Antibody Recognition of a Charged Helical Surface on a DUF520 Protein

An exposed helical surface that mixes charged and aliphatic side chains poses a double problem: a binder must cover the nonpolar patches while compensating the polar groups it strips of water. Here an antibody Fv faces such a site on a bacterial DUF520 family protein. All structures and outcomes described are computed predictions, not measurements.

Target: MQGLDQSMAKQIAADIRANAPKAKPQIQGDLVRVTSASKDELQKVISLLRESDYDTPLQFVNYR

Starting Fv: VH: EVQLVQSGAEVKKPGASVKVSCKASGFKSLISRYHWVRQRPGQGLEWIGWINQLTRRTMFDPKFQGKARITVDASISTAYLELSRLRSDDTAVYYCSRSNLAYWGQGTLVTVSS VL: AVVMTQTPLSLPVTLGQPASISCKSSQSLVDSNGVQAVNWFQQRPGQSPKRLIYLGSNRDSGVPDRFSGSGSGTDFTLKISRVEAEDLGVYYCWQDINKQGTFGQGTKLEIK

In silico complex, binder last:
Amino acid sequence: MQGLDQSMAKQIAADIRANAPKAKPQIQGDLVRVTSASKDELQKVISLLRESDYDTPLQFVNYR
Amino acid sequence: EVQLVQSGAEVKKPGASVKVSCKASGFKSLISRYHWVRQRPGQGLEWIGWINQLTRRTMFDPKFQGKARITVDASISTAYLELSRLRSDDTAVYYCSRSNLAYWGQGTLVTVSS
Amino acid sequence: AVVMTQTPLSLPVTLGQPASISCKSSQSLVDSNGVQAVNWFQQRPGQSPKRLIYLGSNRDSGVPDRFSGSGSGTDFTLKISRVEAEDLGVYYCWQDINKQGTFGQGTKLEIK
Repeated sequence: MQGLDQSMAKQIAADIRANAPKAKPQIQGDLVRVTSASKDELQKVISLLRESDYDTPLQFVNYR
Repeated sequence: EVQLVQSGAEVKKPGASVKVSCKASGFKSLISRYHWVRQRPGQGLEWIGWINQLTRRTMFDPKFQGKARITVDASISTAYLELSRLRSDDTAVYYCSRSNLAYWGQGTLVTVSS
Repeated sequence: AVVMTQTPLSLPVTLGQPASISCKSSQSLVDSNGVQAVNWFQQRPGQSPKRLIYLGSNRDSGVPDRFSGSGSGTDFTLKISRVEAEDLGVYYCWQDINKQGTFGQGTKLEIK
């Protein structure tokens, strides 16, 4: 799968910042990487992105 | 504060159409879908379909395909459910919902009687 | 279409006792990210539904910790560790594994 359209990637990042304040979204090439120390926050982001119409690589990183 | 406010109750005759609105306010996500769900008197919840306001893509339960139409006016943050060729068994409360069904409107009673 | 079968359909309980509601799907509900595409809802008499559990086991904000969701693949359970009077109502499971959602039939929780 090719990467995200840039406007869609920006919208995904904005939605994550607005709804999951303990998560940090980053657009890295053809992938959206979301990091957080909170597993619960990452689950909220996963739930949000299940409603997107993108078929895009996502990476979720829980660091401790 | 997050709200979904629906239009008021409707009374219709068989064969008519109805259009129910759902106005969203306070939502911080543009990628989340509007869902429509119906509940007939004394019965359980039935998912009708969704629309993505950014892409305008829709998805329906097969039994509502061709019966239900879902649209959105993004400029006023409002989604619509239109039901055609109404029958008495379409009498139900119709709910809108967003964010993977985390938020729900108050419901709109549509009564179809001859 | 994915079929969600709830049991029991009616669940009489004594206040303070546990309650358990089962939901079985006609196919696996594990999505491409390895999560369970299952939500649980509560509907009190005369009210809109309220989401309790999302992605199989995550409680929504403000949902008491006496509610828990568990399960895997095709078998899912909602548990209430100690039933309180405000828990009375109808409970629904729901899936959206292929973006087409389906509710279970509902389980009416009522006092003996």

Numbering is sequential along each chain. Binder residues are marked VH or VL, and unmarked residues belong to the target. Each candidate is built on, and compared with, the best design so far, called the incumbent.

The first candidate, VH K28P, replaces a CDR-H1 lysine that rests against Ala18. Predicted affinity falls. The proline meets Asn19 instead, and VH Ile31 and VH Arg33 lose backbone hydrogen bonds to Asp15 and Glu51, respectively, suggesting that the rigid ring distorts the loop.

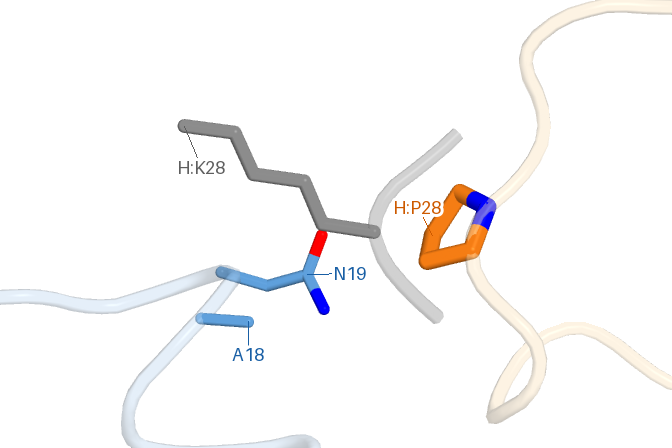
VH K28P beside Ala18 and Asn19, with the old side chain gray, the new one orange and target residues blue. Throughout, dashed lines are the polar contacts of just the one model drawn; the description keeps to bonds found in a majority of the models.

VL L55Y alters a CDR-L2 leucine lying across Gln43, Ile46 and Ser47. It is predicted to impair binding severely. The tyrosine cannot be placed reliably, perhaps because its ring is too large to fit against this helix.

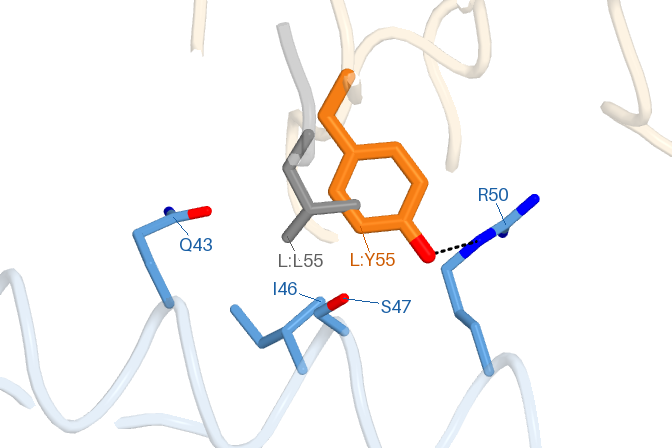
VL L55Y with Gln43, Ile46, Ser47 and Arg50.

In VH L30H, the original leucine touches Gln11 and bonds to Asp15 through its backbone. Predicted affinity rises, and this candidate becomes the incumbent. Histidine keeps both contacts and adds side-chain hydrogen bonds to the same residues, so a polar ring probably suits these neighbors better than a hydrocarbon.

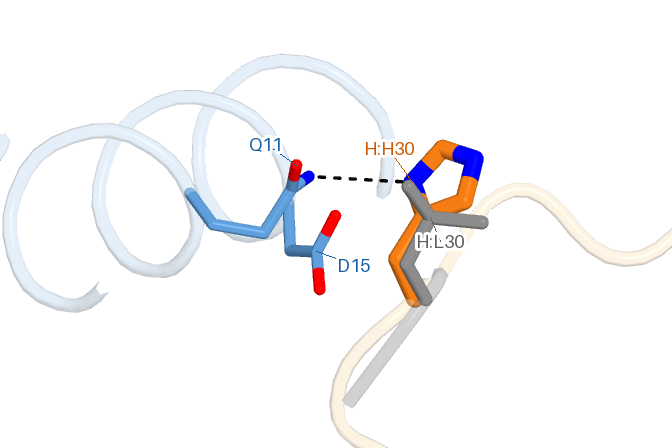
VH L30H with Gln11 and Asp15.

VH R33K exchanges an arginine that pairs with Asp53 and lies against Glu51, bonding to it through both backbone and side chain. The replacement is predicted to be deleterious. Lysine retains the salt bridge but loses the bond to the Glu51 backbone, implying that the guanidinium group offers more than charge.

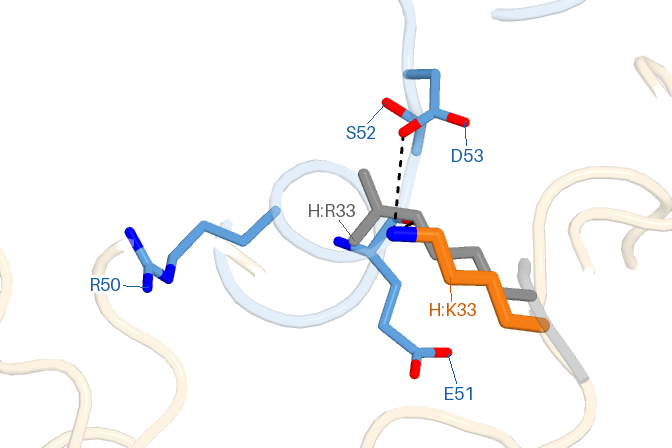
VH R33K near Glu51, Ser52 and Asp53.

VH R33G removes that side chain from Glu51 and Asp53 altogether, and is predicted to destabilize the complex. Glycine keeps only its backbone bond to Glu51; the missing salt bridge and packing are the likely cost.

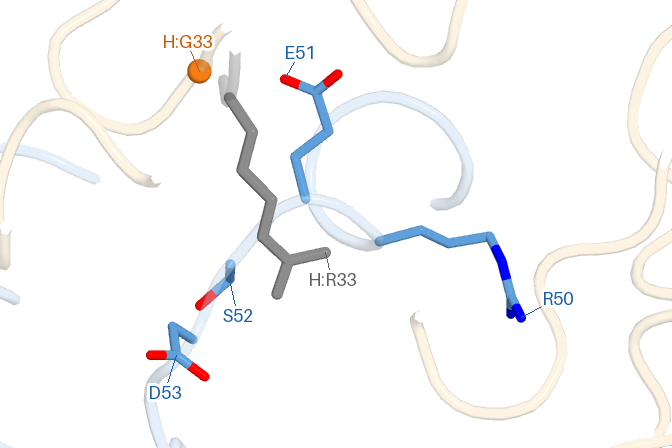
VH R33G near Glu51, Ser52 and Asp53.

VL V35Y enlarges a CDR-L1 valine in contact with Ile46. Predicted affinity falls. Tyrosine still touches Ile46, and VH Arg33 even gains polar interactions, so the contacts do not explain the result.

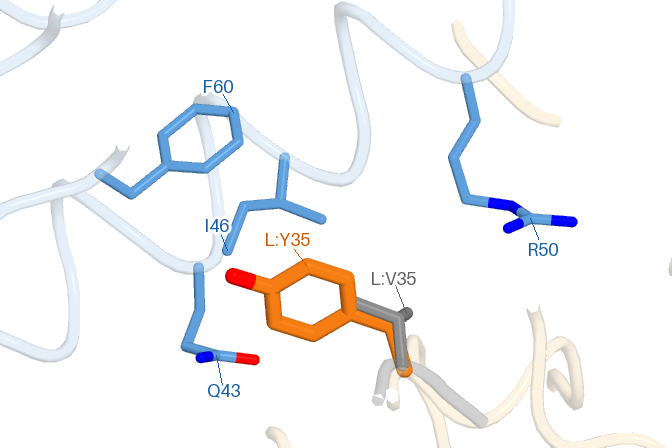
VL V35Y with Ile46, Arg50 and Phe60.

VL L55R + N58P replaces both the leucine over Ile46 and Ser47 and an asparagine hydrogen-bonded to Gln43. The pair is predicted to be strongly deleterious. Neither new residue has a dependable modelled position; a bulky charge or a constrained backbone could be responsible.

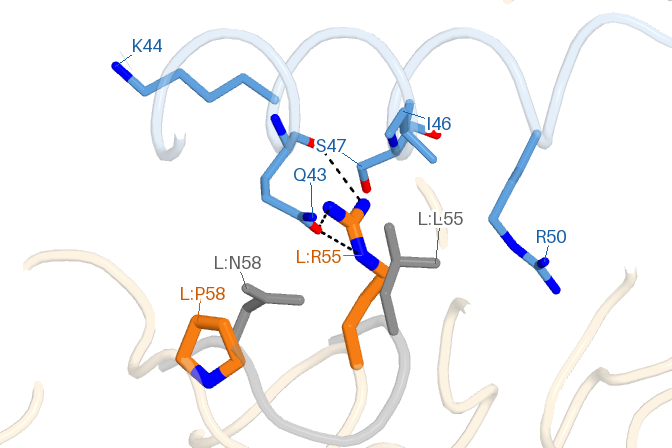
VL L55R + N58P with Gln43, Ile46 and Ser47.

VL L55S shrinks the same leucine beside Ile46 and Ser47, and is predicted to impair binding. Serine only grazes Gln43 and Ser47, and presumably leaves the nonpolar patch uncovered.

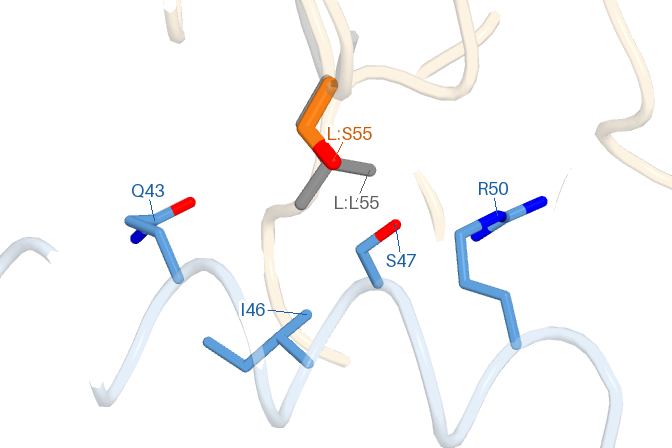
VL L55S with Gln43, Ile46 and Ser47.

VH T55K + VL V35Y changes a threonine hydrogen-bonded to Asp53, together with the valine on Ile46. Predicted affinity falls. Both new residues touch the same partners, but the bond to Asp53 disappears, as do some CDR-H1 bonds to Asp15. Because the tyrosine is unfavorable alone, the lysine's share is uncertain.

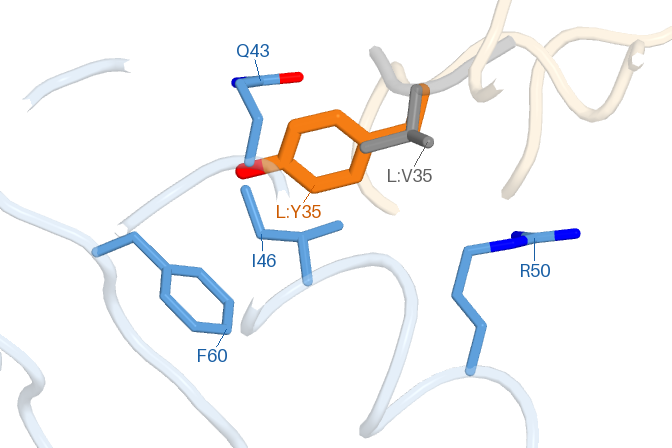
The VL V35Y replacement of this pair, near Ile46 and Phe60.

With VL L55K, a flexible cation takes the leucine's place over Ile46 and Ser47. Predicted affinity falls sharply. No trustworthy arrangement emerges, but the replacements tried here together suggest a need for a medium-sized aliphatic side chain.

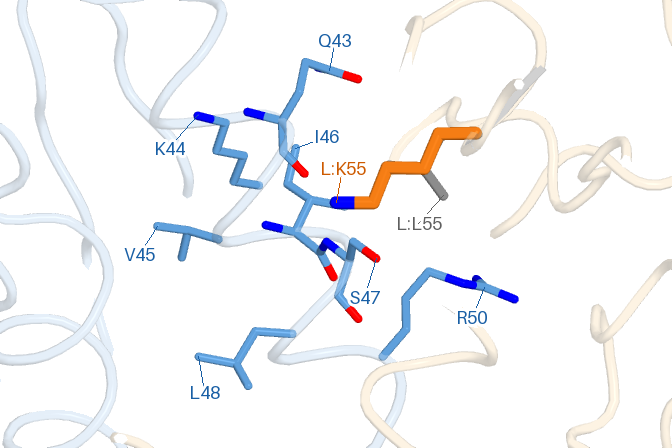
VL L55K laid onto the incumbent's pose, near Gln43, Ile46 and Ser47.

VH S32P replaces a serine that only brushes Leu48 and Glu51. It is predicted to destabilize the complex greatly. Proline contacts Glu51, but VH Lys28 and VH His30 lose their respective backbone bonds to Asn19 and Asp15, and VH Ile31 leaves Leu48. Loop distortion again seems likely.

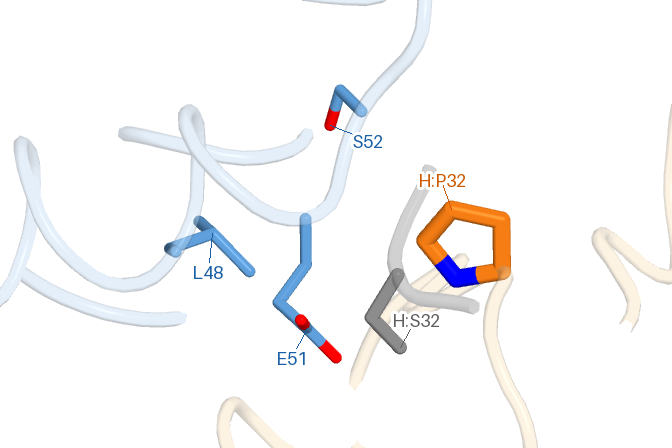
VH S32P with Leu48, Glu51 and Ser52.

VH S99I + A102E alters a CDR-H3 serine whose backbone bonds to Glu51 and an alanine with no persistent target contact. The pair is predicted to improve binding and is carried forward. Isoleucine keeps the backbone bond and glutamate finds no steady partner, so the contacts neither explain the gain nor assign it to one replacement.

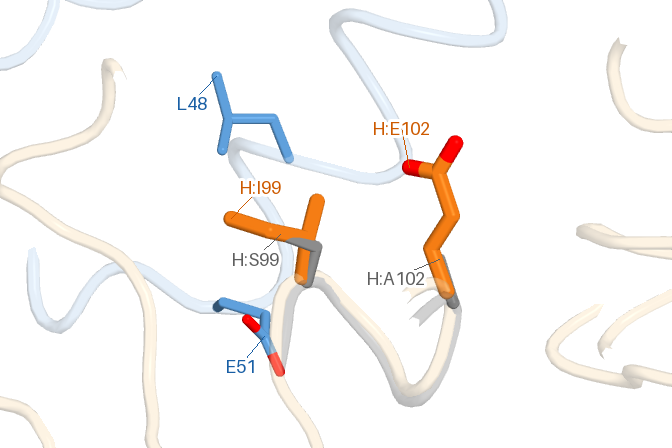
VH S99I + A102E with Leu48 and Glu51.

VH N52Q lengthens an asparagine that bonds to the Glu51 backbone and touches Asp53. It is predicted to be neutral, and the incumbent stands. Glutamine makes the same contacts, so either amide apparently serves.

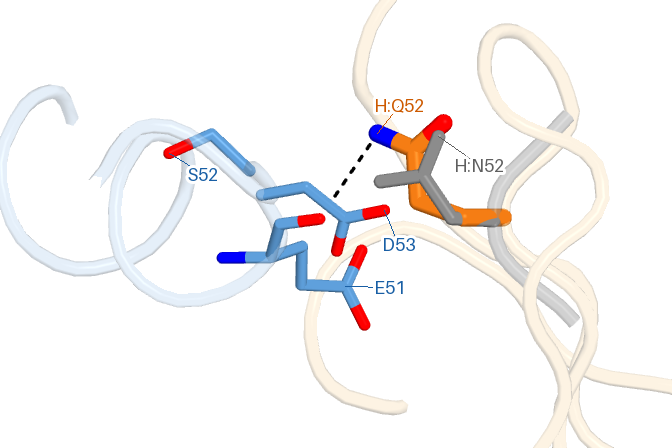
VH N52Q with Glu51, Ser52 and Asp53.

VH R57G + VL V35H removes an arginine salt-bridged to Asp53 and replaces the valine on Ile46. The combination is predicted to be deleterious. Histidine reaches both Ile46 and Phe60, while glycine loses hold of Asp53. The missing ion pair is a plausible cause, although the ring may contribute.

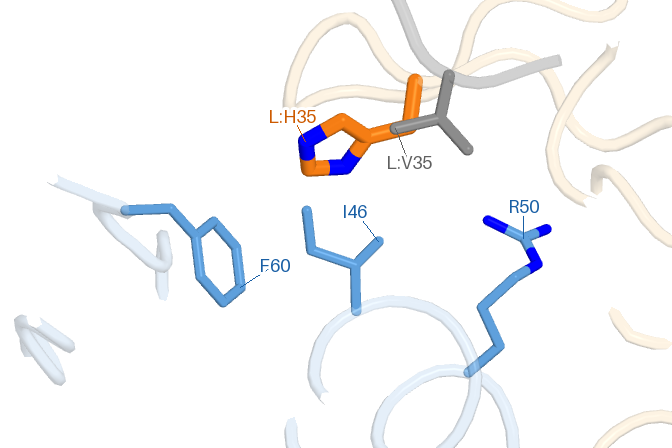
The VL V35H replacement of this pair, with Ile46, Arg50 and Phe60.

In VH K28M + VL V35I, the outgoing lysine touches Ala18 and bonds through its backbone to Asn19, while the valine touches Ile46. Predicted affinity is essentially unchanged, and neither replacement is kept. All these contacts persist, suggesting that the lysine's charge matters little.

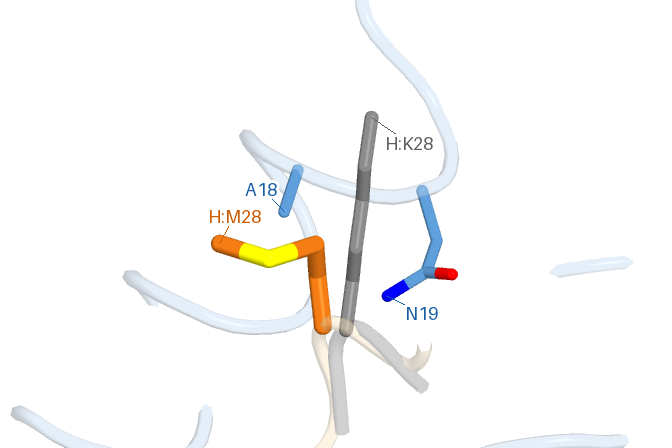
The VH K28M replacement of this pair, with Ala18 and Asn19.

VH S32D returns to the serine at the edge of Leu48 and Glu51. It is predicted to stabilize the complex and joins the incumbent. Aspartate settles against Leu48, although close to the like-charged Glu51. VH Ser29 trades its bond to Asp15 for contact with Leu48, and VH Arg33 trades its own backbone bond to Glu51 for a salt bridge. These adjustments may outweigh the repulsion.

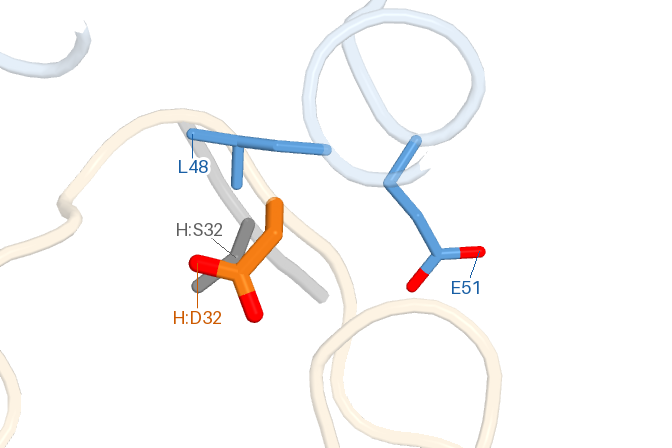
VH S32D with Leu48 and Glu51.

VL A37V enlarges an alanine that scarcely reaches Arg50. The replacement is predicted to be neutral and is not retained. Valine contacts Arg50 more fully, a gain possibly offset as VL Lys99 nears that positive charge and VH Ser29 leaves Leu48.

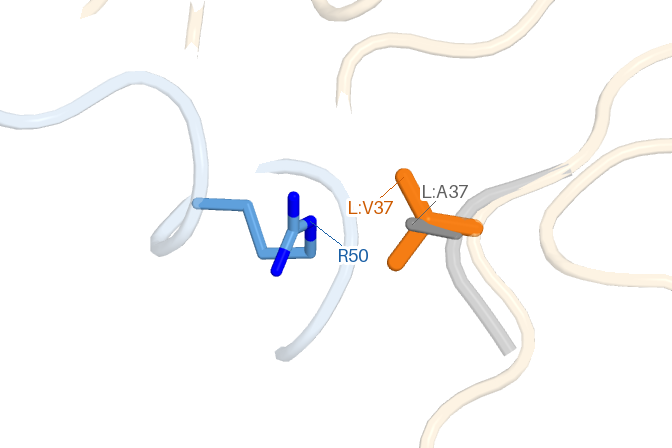
VL A37V beside Arg50.

VH L54V + R57K shortens two CDR-H2 residues, which touch Met8 and Asp53, respectively. Predicted affinity falls. Both now only skim their partners, and VH Thr55 loses its bond to Asp53, although VH Asn52 and VL Lys99 gain interactions there. Reduced reach at either position may be the cause.

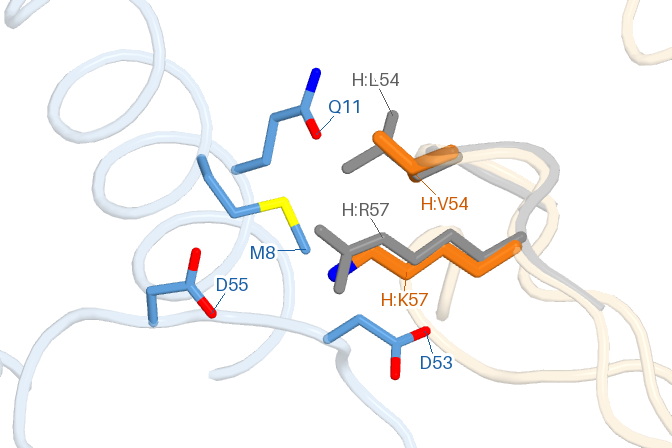
VH L54V + R57K with Met8, Gln11 and Asp53.

The best design overall carries VH L30H + S32D + S99I + A102E, with VL unchanged. Its predicted affinity is far above that of the starting Fv, and its interface is modelled with moderate confidence.

Final Fv: VH: EVQLVQSGAEVKKPGASVKVSCKASGFKSHIDRYHWVRQRPGQGLEWIGWINQLTRRTMFDPKFQGKARITVDASISTAYLELSRLRSDDTAVYYCSRINLEYWGQGTLVTVSS VL: AVVMTQTPLSLPVTLGQPASISCKSSQSLVDSNGVQAVNWFQQRPGQSPKRLIYLGSNRDSGVPDRFSGSGSGTDFTLKISRVEAEDLGVYYCWQDINKQGTFGQGTKLEIK

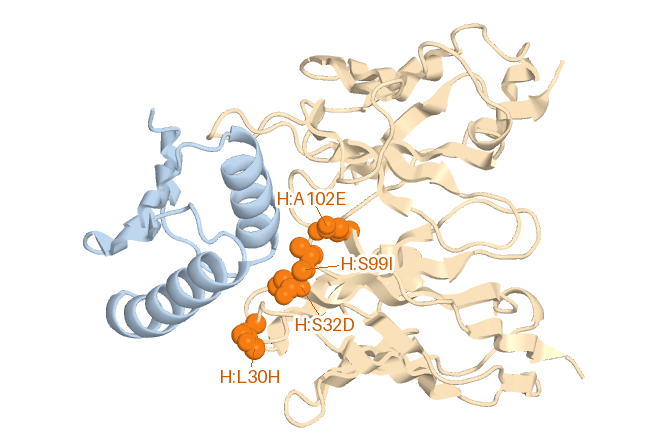
The final complex, with the target pale blue, the binder pale orange and the VH L30H + S32D + S99I + A102E side chains as orange spheres.

Against this target, the predictions favor a CDR-H1 whose backbone can bond to Asp15 and Asn19, with VH Ile31 covering Ile12 and Leu48. They prefer aspartate at VH 32 and histidine at VH 30, although the histidine's side-chain bonds are absent from the final model. Isoleucine at VH 99 and glutamate at VH 102 are favored as a pair. Around the acidic Glu51 and Asp53, the modelled interface relies on arginine at VH 33, supported by VH Arg57 and by hydrogen bonds from VH His35, VH Asn52, VH Thr55 and VH Asn100. VL Asp31 and VL Asp96 pair with Arg50, and VL Tyr54 covers Gln43, Lys44 and Ser47, though these positions remain untested.

Over Ile46, the predictions favor aliphatic side chains: leucine at VL 55 and valine, or probably isoleucine, at VL 35. They disfavor proline at VH 28 or VH 32, tyrosine at VL 35, shorter side chains in place of the arginines facing Asp53, and small polar, aromatic or cationic residues at VL 55.